The target was the putative prefoldin subunit alpha from Aquifex aeolicus: MAEEKKEVQKTPEQKMDELNRQLRGYMANIEALRAEISVINQSITDLRTAEATLRSLKELGKGKEVLIPVGATAQIKAKSEGVDEVIMSIGTGISAVMSYDEAVDRIRKEIAALEALRRALEEAIADLYNKIEELLEEVRKVGQEEAKK

The starting design was a 93-residue minibinder: GSVSGTYTSPEGVDADMEIELVSSDDEGDIYFIEAPVSKDGLNLDIDFLAEKPFDGDAPIPSVIVRYDPDDDIDDVYDTAQIASDLVAEVLTN

A model of the two together, with the target as the first chain:
Amino acid sequence: MAEEKKEVQKTPEQKMDELNRQLRGYMANIEALRAEISVINQSITDLRTAEATLRSLKELGKGKEVLIPVGATAQIKAKSEGVDEVIMSIGTGISAVMSYDEAVDRIRKEIAALEALRRALEEAIADLYNKIEELLEEVRKVGQEEAKK
Amino acid sequence: GSVSGTYTSPEGVDADMEIELVSSDDEGDIYFIEAPVSKDGLNLDIDFLAEKPFDGDAPIPSVIVRYDPDDDIDDVYDTAQIASDLVAEVLTN
Repeated sequence: MAEEKKEVQKTPEQKMDELNRQLRGYMANIEALRAEISVINQSITDLRTAEATLRSLKELGKGKEVLIPVGATAQIKAKSEGVDEVIMSIGTGISAVMSYDEAVDRIRKEIAALEALRRALEEAIADLYNKIEELLEEVRKVGQEEAKK
Repeated sequence: GSVSGTYTSPEGVDADMEIELVSSDDEGDIYFIEAPVSKDGLNLDIDFLAEKPFDGDAPIPSVIVRYDPDDDIDDVYDTAQIASDLVAEVLTN
């Protein structure tokens, strides 16, 4: 049975409910930020793989045999045309022909931007943990005051 | 054979499309389009590969753009997106 009291925000029960709602809110925000960081980490991994693959193809040289994945379970053999031109995504469904140097520079800049975003989200999480710690002190205060009465 | 046409978007993107039907089966049509594209001094060479299913979905072109390295890549993207929408409209009607 839910107890409901008229608006006076001095009852220990109403104060504890408010603190618990705030705590759950901070925890939810942390989980959302962690999910964003997980997506960012995957994107960074994909970009690093692309840069490493382009470098390997450049070092391998034109006309050499490579394996091309077809889905998750199969590969086919092909000959590399080299990486003087690289077809790079520049947006949803649109790709552009770039030089190797332009492509690598674009990849590196995107990684740096994602790393900066990840650092900002990690700082936001740390701030939320500090707020949780302050909130837990308030919860202890309410419990201690109730125990004295 | 191919079909040629000149098309202009409301945004002022001009495209000289050469449209070739390269495949047709019981699932739909596949078109290859070569198009010089221009807008406000920007000149692009764009290839589109577009699959149009028979059941009424809008074509979804795959787009490969050749552009002048001195051009602003954001302008290239915006112009190519408008041209892609124009291709989808042309293939729908």

The site centred on the target's strands between Glu85 and Met98. The binder's fifth strand lay alongside one of them, with Val63 and Val65 making backbone hydrogen bonds to target Gly93, Ser95 and Val97. Binder Arg66 formed a salt bridge with target Glu85, while Ile73, Tyr77 and Ala80 on the binder's first helix covered a hydrophobic patch around target Ile90 and Ile94. All structures and binding outcomes here were computed rather than measured.

Each candidate was built from the best design so far, the parent sequence, and compared with it. The first carried Pro69→Asn and Val76→Tyr, and was predicted to bind far less avidly than the starting design. Pro69, in a loop, had only grazed target Glu102, as had Val76 on the helix against target Ile90. The candidate had no reliable bound position, and such light contacts did little to explain why.

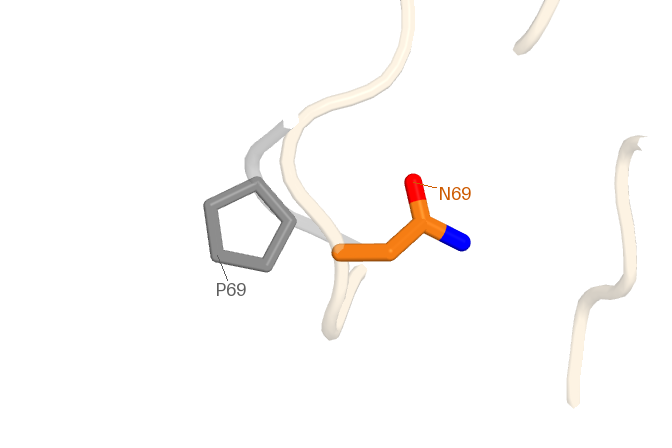
Pro69→Asn is shown with the old side chain gray and the new one orange; target residues, blue in these close-ups, are too distant to appear here. These views use one predicted model apiece and draw its polar contacts as dashes; some don't hold up in repeat predictions, and the text doesn't count them.

Val65→Tyr, Val76→Phe and Tyr77→Gln together hurt predicted binding badly. Val65 had paired with the target's strand, and Tyr77 had rested against target Ile90, Gly91 and Ile94. With both the strand and the helix altered, no convincing complex emerged, and the damage could not be assigned to any one mutation.

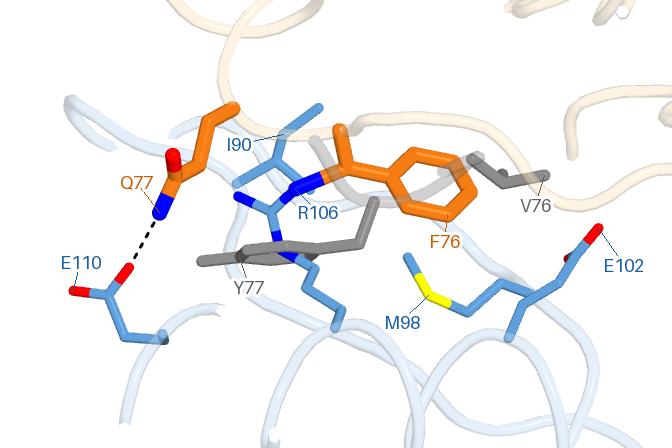
Tyr77→Gln and Val76→Phe are shown with target Ile90, Met98, Glu102, Arg106 and Glu110.

Tyr67→Arg, if tested, was expected to come out ahead of the parent sequence. In the loop just past the pairing strand, tyrosine had leaned on target Ala96. Arginine instead formed a salt bridge with Glu102 on a target helix, and binder Pro69 settled against that same glutamate. A long, positively charged side chain apparently made better use of a position within reach of an acid. This candidate became the parent sequence.

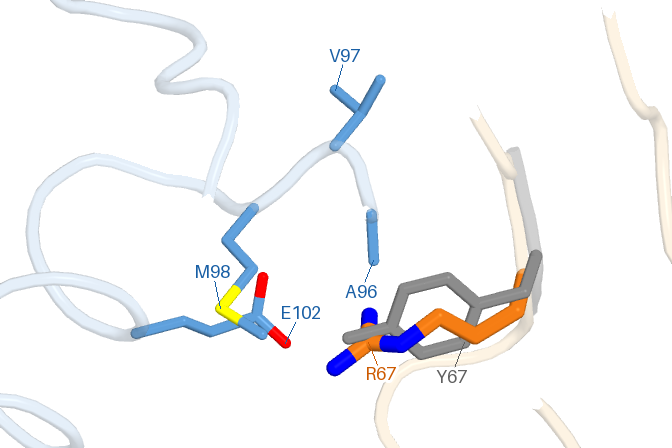
Tyr67→Arg is shown with target Ala96, Val97, Met98 and Glu102.

Val63→Ser, Val65→Ile and Arg66→Tyr made for a far looser binder in the prediction. All three lay on the pairing strand, where Val63 had touched target Ile94, Val65 had supplied backbone hydrogen bonds and Arg66 had bridged to target Glu85. The candidate could not be placed with confidence. Losing the charge or disturbing the strand's fit could each have contributed.

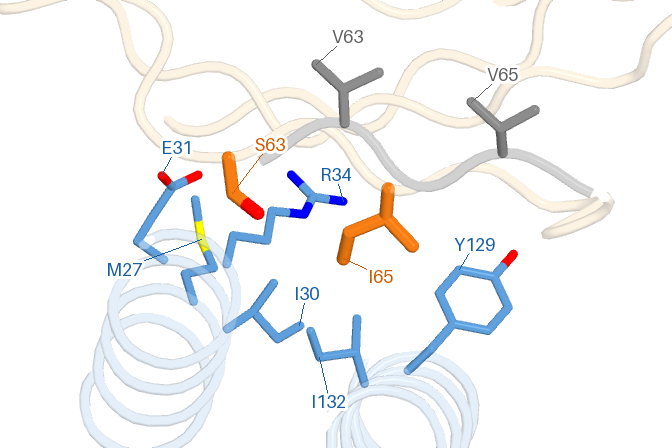
Val63→Ser and Val65→Ile are shown with target Met27, Ile30, Glu31, Arg34, Tyr129 and Ile132.

Taken together, Val63→Ala, Arg67→Tyr and Ile73→Leu gave a candidate that, as modelled, might well bind as tightly as the parent sequence. Tyr67 gave up the salt bridge to target Glu102 and returned to Ala96, and binder Pro69 lost its contact too. Meanwhile Ala63 made backbone hydrogen bonds to target Gly93 and Ser95, where the parent's valine reached only Ser95, and Leu73 stayed on target Ile90. A gain elsewhere may have offset the loss of arginine. The parent sequence was kept.

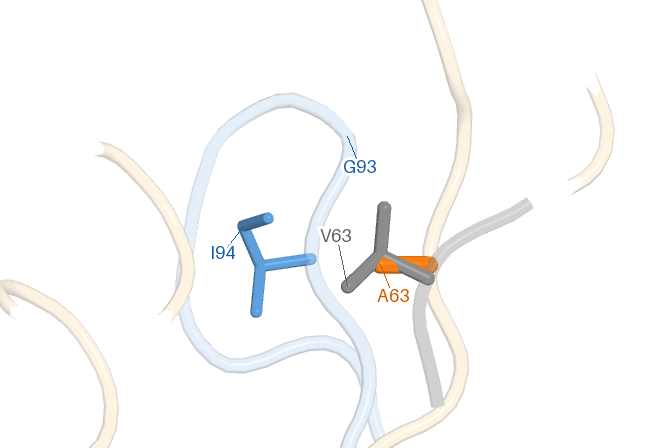
Val63→Ala is shown with target Gly93 and Ile94.

The Thr79→Ile candidate was predicted to bind about as well as the parent sequence. Neither side chain at this helix position held a lasting contact with the target, so the added hydrophobic surface seemed to have no partner. Elsewhere, binder Val65 picked up target Ala96 while Pro69 let go of target Glu102. The mutation was not carried forward.

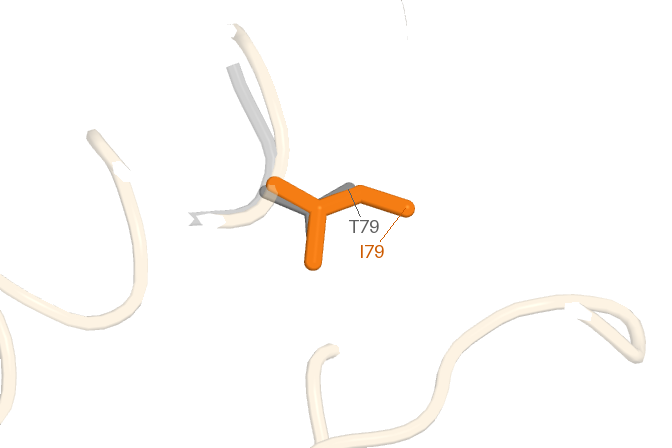
Thr79→Ile is shown with no target residue near enough to draw.

The combination of Val63→Tyr, Arg66→His and Pro69→Lys hurt computed binding. The binder took up a different position, with Tyr63 touching and hydrogen bonding to target Arg34 in place of the old contacts with Ile94 and Ser95. His66 lost the salt bridge to target Glu85, and Lys69 found no steady partner despite its charge. The new contact evidently did not make up for the original arrangement.

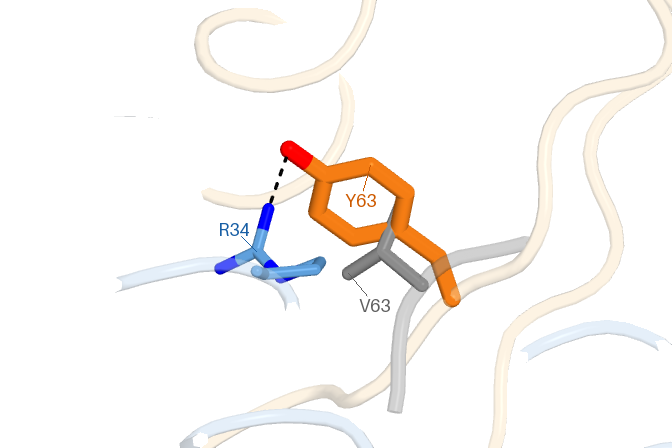
Val63→Tyr is shown with target Arg34.

Val65→Tyr on its own was expected to fall far behind the parent sequence in a test. Valine's backbone had hydrogen bonded to target Ser95 and Val97, but with tyrosine there was no dependable complex. Backbone bonds still require side chains that let two strands approach closely, and a large aromatic ring probably did not fit here.

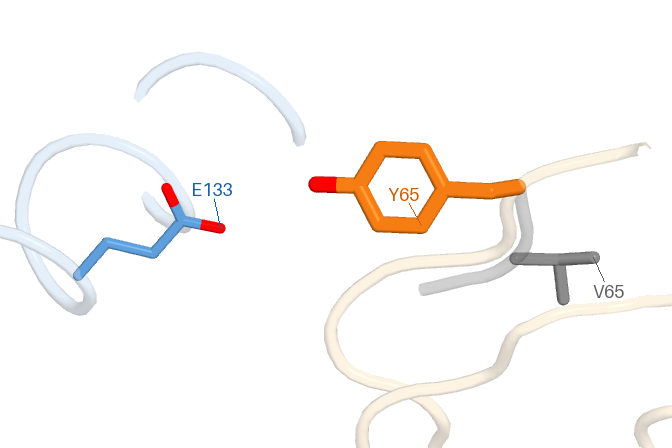
Val65→Tyr is shown with target Glu133.

Val63→Gln, Val65→Ile and Pro69→Arg yielded a much looser predicted binder. The valines had held the strand against target Ser95 and Val97, and Pro69 had touched target Glu102, but no trustworthy arrangement replaced those contacts. Both candidates containing Ile65 had now fared very poorly. That suggested little room for even one extra carbon, although each also changed position 63 and another residue.

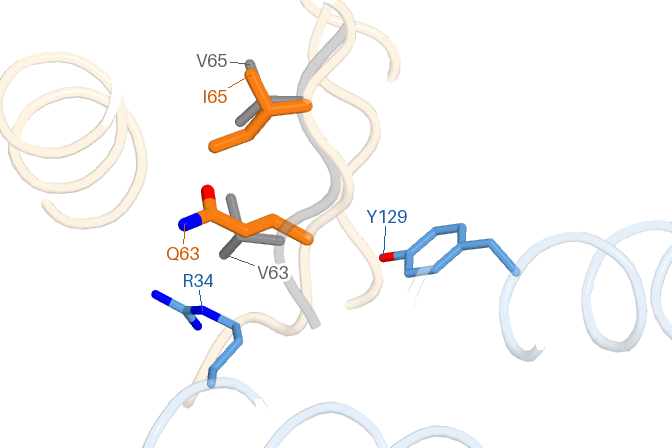
Val63→Gln and Val65→Ile are shown with target Arg34 and Tyr129.

With Pro59→Thr, Asp70→Gly and Asn93→Gln, the modelling suggested that the binder might well hold the target more tightly than the parent sequence did. None of these loop positions made a steady target contact before or after, and binder Pro69 lost its contact with target Glu102, so the contacts did not explain the gain. Removing a proline and adding a glycine may have let the loops relax. All three mutations entered the parent sequence.

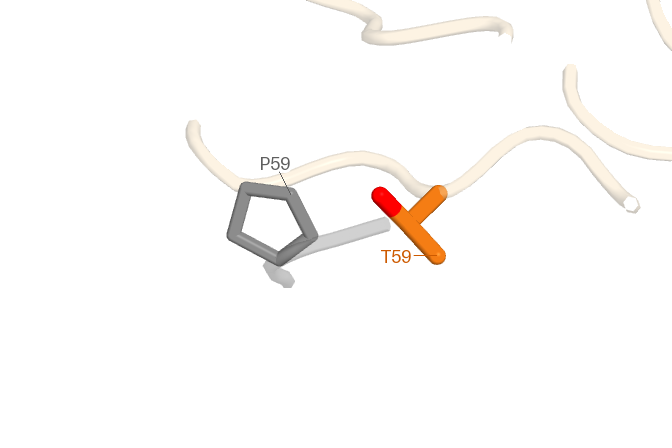
Pro59→Thr is shown with no target residue near enough to draw.

The candidate with Ile30→Thr and Val63→Ala was predicted to bind more avidly than the parent sequence. Binder position 30, on the third strand, had no lasting target contact in either form. Ala63 kept valine's contact with target Ile94 and its backbone bond to Ser95, and added one to Gly93, a bond also seen in the starting design. The smaller side chain may have helped the strands close up, though it was never tried alone. Both mutations were carried forward.

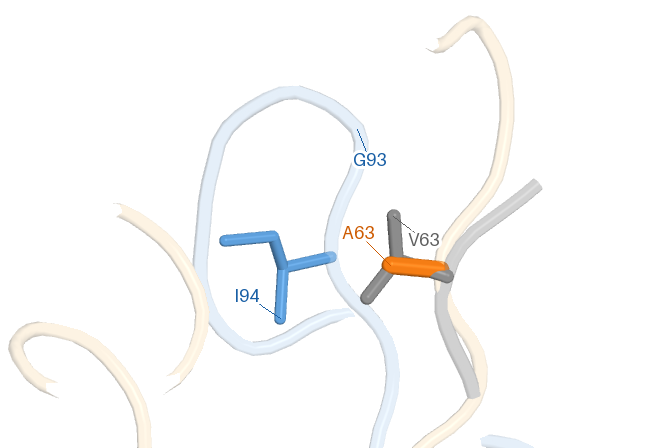
Val63→Ala is shown beside target Gly93 and Ile94.

Phe54→Arg, Pro61→Ile and Arg67→Lys were together neutral for predicted binding. In the parent sequence, Arg67 now made a hydrogen bond to the backbone of target Val97 as well as its salt bridge to Glu102. Lysine kept only the bridge, hinting that the charge mattered most. Among the other loop residues, position 54 remained out of contact and Ile61 lost proline's faint touch on target Gly93. Binder Val65 gained a contact with target Ala96. The parent sequence stood.

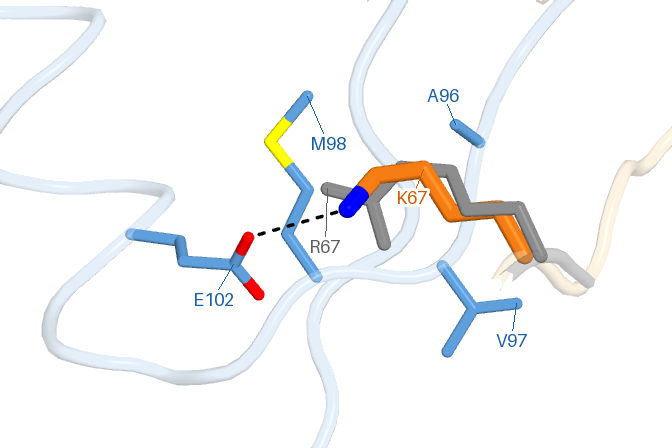
Arg67→Lys is shown with target Ala96, Val97, Met98 and Glu102.

If tested, Ala63→Thr was expected to come out level with the parent sequence. Threonine preserved the backbone bonds to target Gly93 and Ser95 and the contact with Ile94. It is compact and comfortable in strands, which probably let it stand in for alanine. With nothing gained, Ala63 stayed.

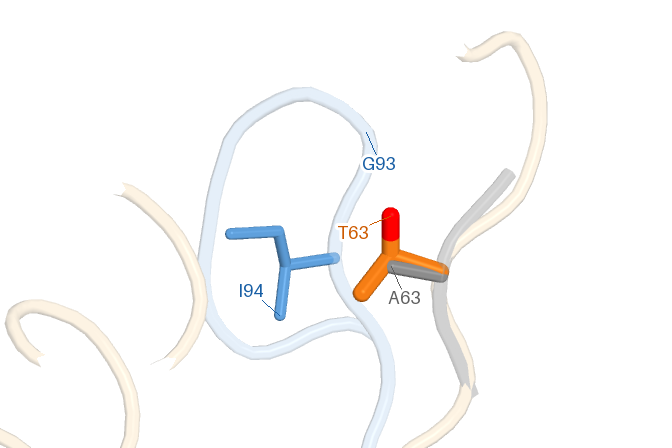
Ala63→Thr is shown with target Gly93 and Ile94.

Val3→Glu, Val22→Glu and Tyr77→Ile left the modelled binder neither tighter nor looser. The glutamates, on the first and second strands, engaged the target no more than the valines had. Ile77 kept hold of target Ile90 but lost tyrosine's reach to Gly91 and Ile94, so a smaller hydrophobic side chain appeared sufficient on this part of the helix. None of the three was retained.

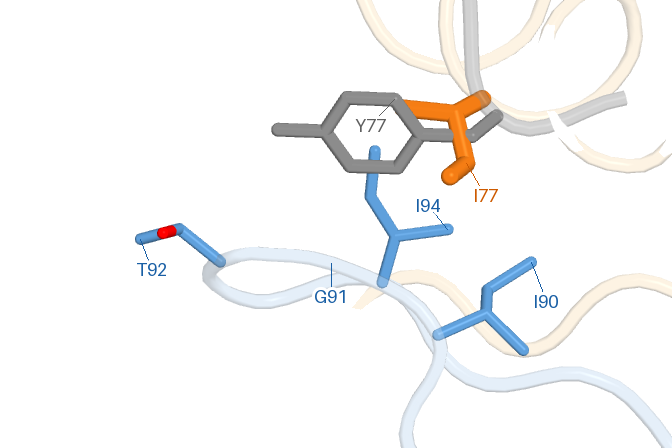
Tyr77→Ile is shown with target Ile90, Gly91, Thr92 and Ile94.

Ala63→His with Arg67→Tyr gave a candidate that, by prediction, might well bind far less tightly than the parent sequence. The old residues had secured opposite ends of the paired stretch, at target Gly93 and Ser95 on one side and Val97 and Glu102 on the other. The new ones produced no credible complex. Since Tyr67 had been compatible with this site in earlier designs, suspicion fell on the bulk of histidine, perhaps compounded by the missing salt bridge.

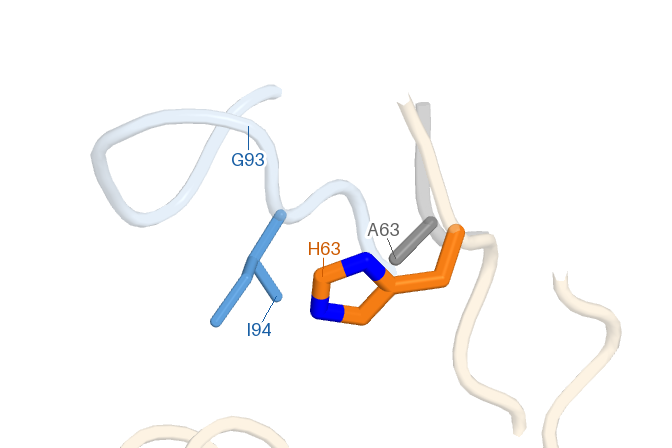
Ala63→His is shown with target Gly93 and Ile94.

The Ser2→Pro candidate was expected to bind about as well as the parent sequence. This loop position near the binder's amino terminus had no steady target contact with either residue, so stiffening it presumably mattered little to the interface. Serine was kept.

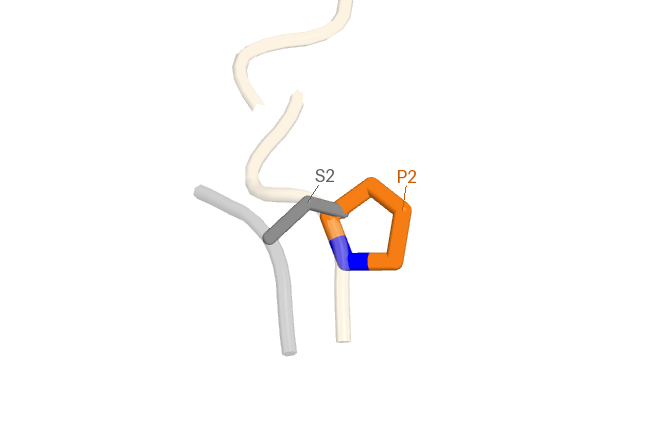
Ser2→Pro is shown with no target residue near enough to draw.

Val65→Trp, Val76→Trp and Tyr77→His severely hurt predicted binding. Val65 had paired with target Ser95 and Val97, Val76 had brushed target Ile90, and Tyr77 had covered the hydrophobic patch. The candidate had no well-defined place on the target. Crowding by Trp65 would fit the result for tyrosine there, although a bulkier position 76 and a more polar position 77 may have added to it.

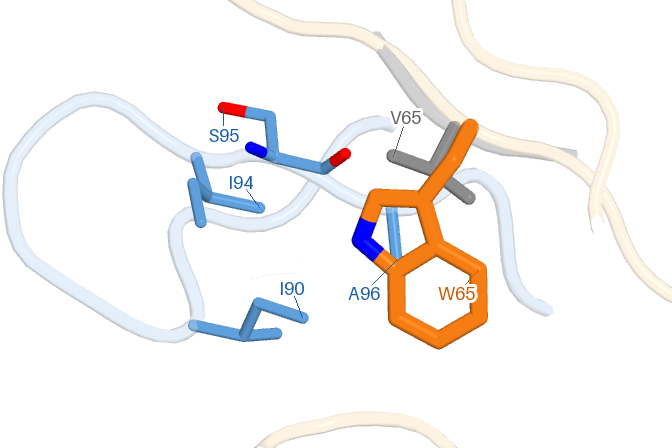
Val65→Trp is shown with target Ile90, Ile94, Ser95 and Ala96.

Ser4→Thr with Ile73→Leu was predicted to test level with the parent sequence. Position 4, on the first strand, made no lasting target contact either way. Leu73 exchanged isoleucine's firmer contact with target Ile90 for glancing ones with Ile90, Met98 and Arg106, apparently an even trade. Neither mutation was adopted.

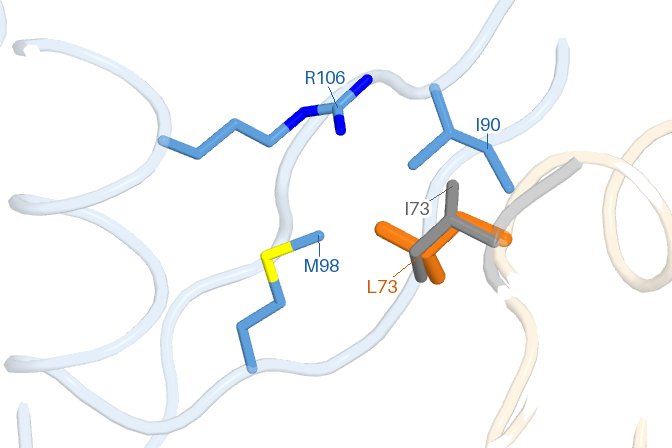
Ile73→Leu is shown with target Ile90, Met98 and Arg106.

The best design overall carried Ile30→Thr, Pro59→Thr, Val63→Ala, Tyr67→Arg, Asp70→Gly and Asn93→Gln. It was predicted to bind far better than the starting design, with moderate confidence in its modelled interface. Its sequence was: GSVSGTYTSPEGVDADMEIELVSSDDEGDTYFIEAPVSKDGLNLDIDFLAEKPFDGDATIPSAIVRRDPGDDIDDVYDTAQIASDLVAEVLTQ

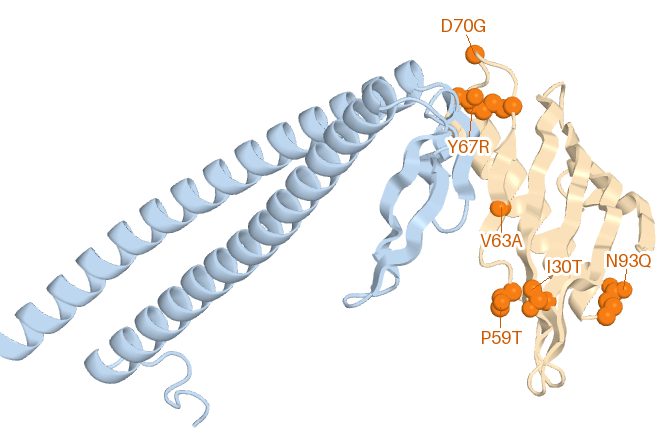
The whole complex is shown with the target pale blue, the binder pale orange and the side chains that differ from the start as orange spheres.

Against this target, the predictions favored a binder strand paired backbone to backbone with target Gly93, Ser95 and Val97. Binder position 63 suited a compact residue such as alanine or threonine, Ile64 rested on target Ile87, and position 65 was best left as valine. They also favored positive charges facing the target's acids: Arg66 toward Glu85, and arginine or lysine at 67 toward Glu102. On the binder's helix, hydrophobic residues at 73, 77 and 80 covered target Ile90 and Ile94, with some freedom of shape at 73 and 77.

The clearest thing the predictions argued against was bulk at binder position 65. Large side chains at 63, aromatic ones at 76 and replacements for Arg66 or Pro69 also appeared only in candidates with weaker predicted binding, though always alongside other mutations.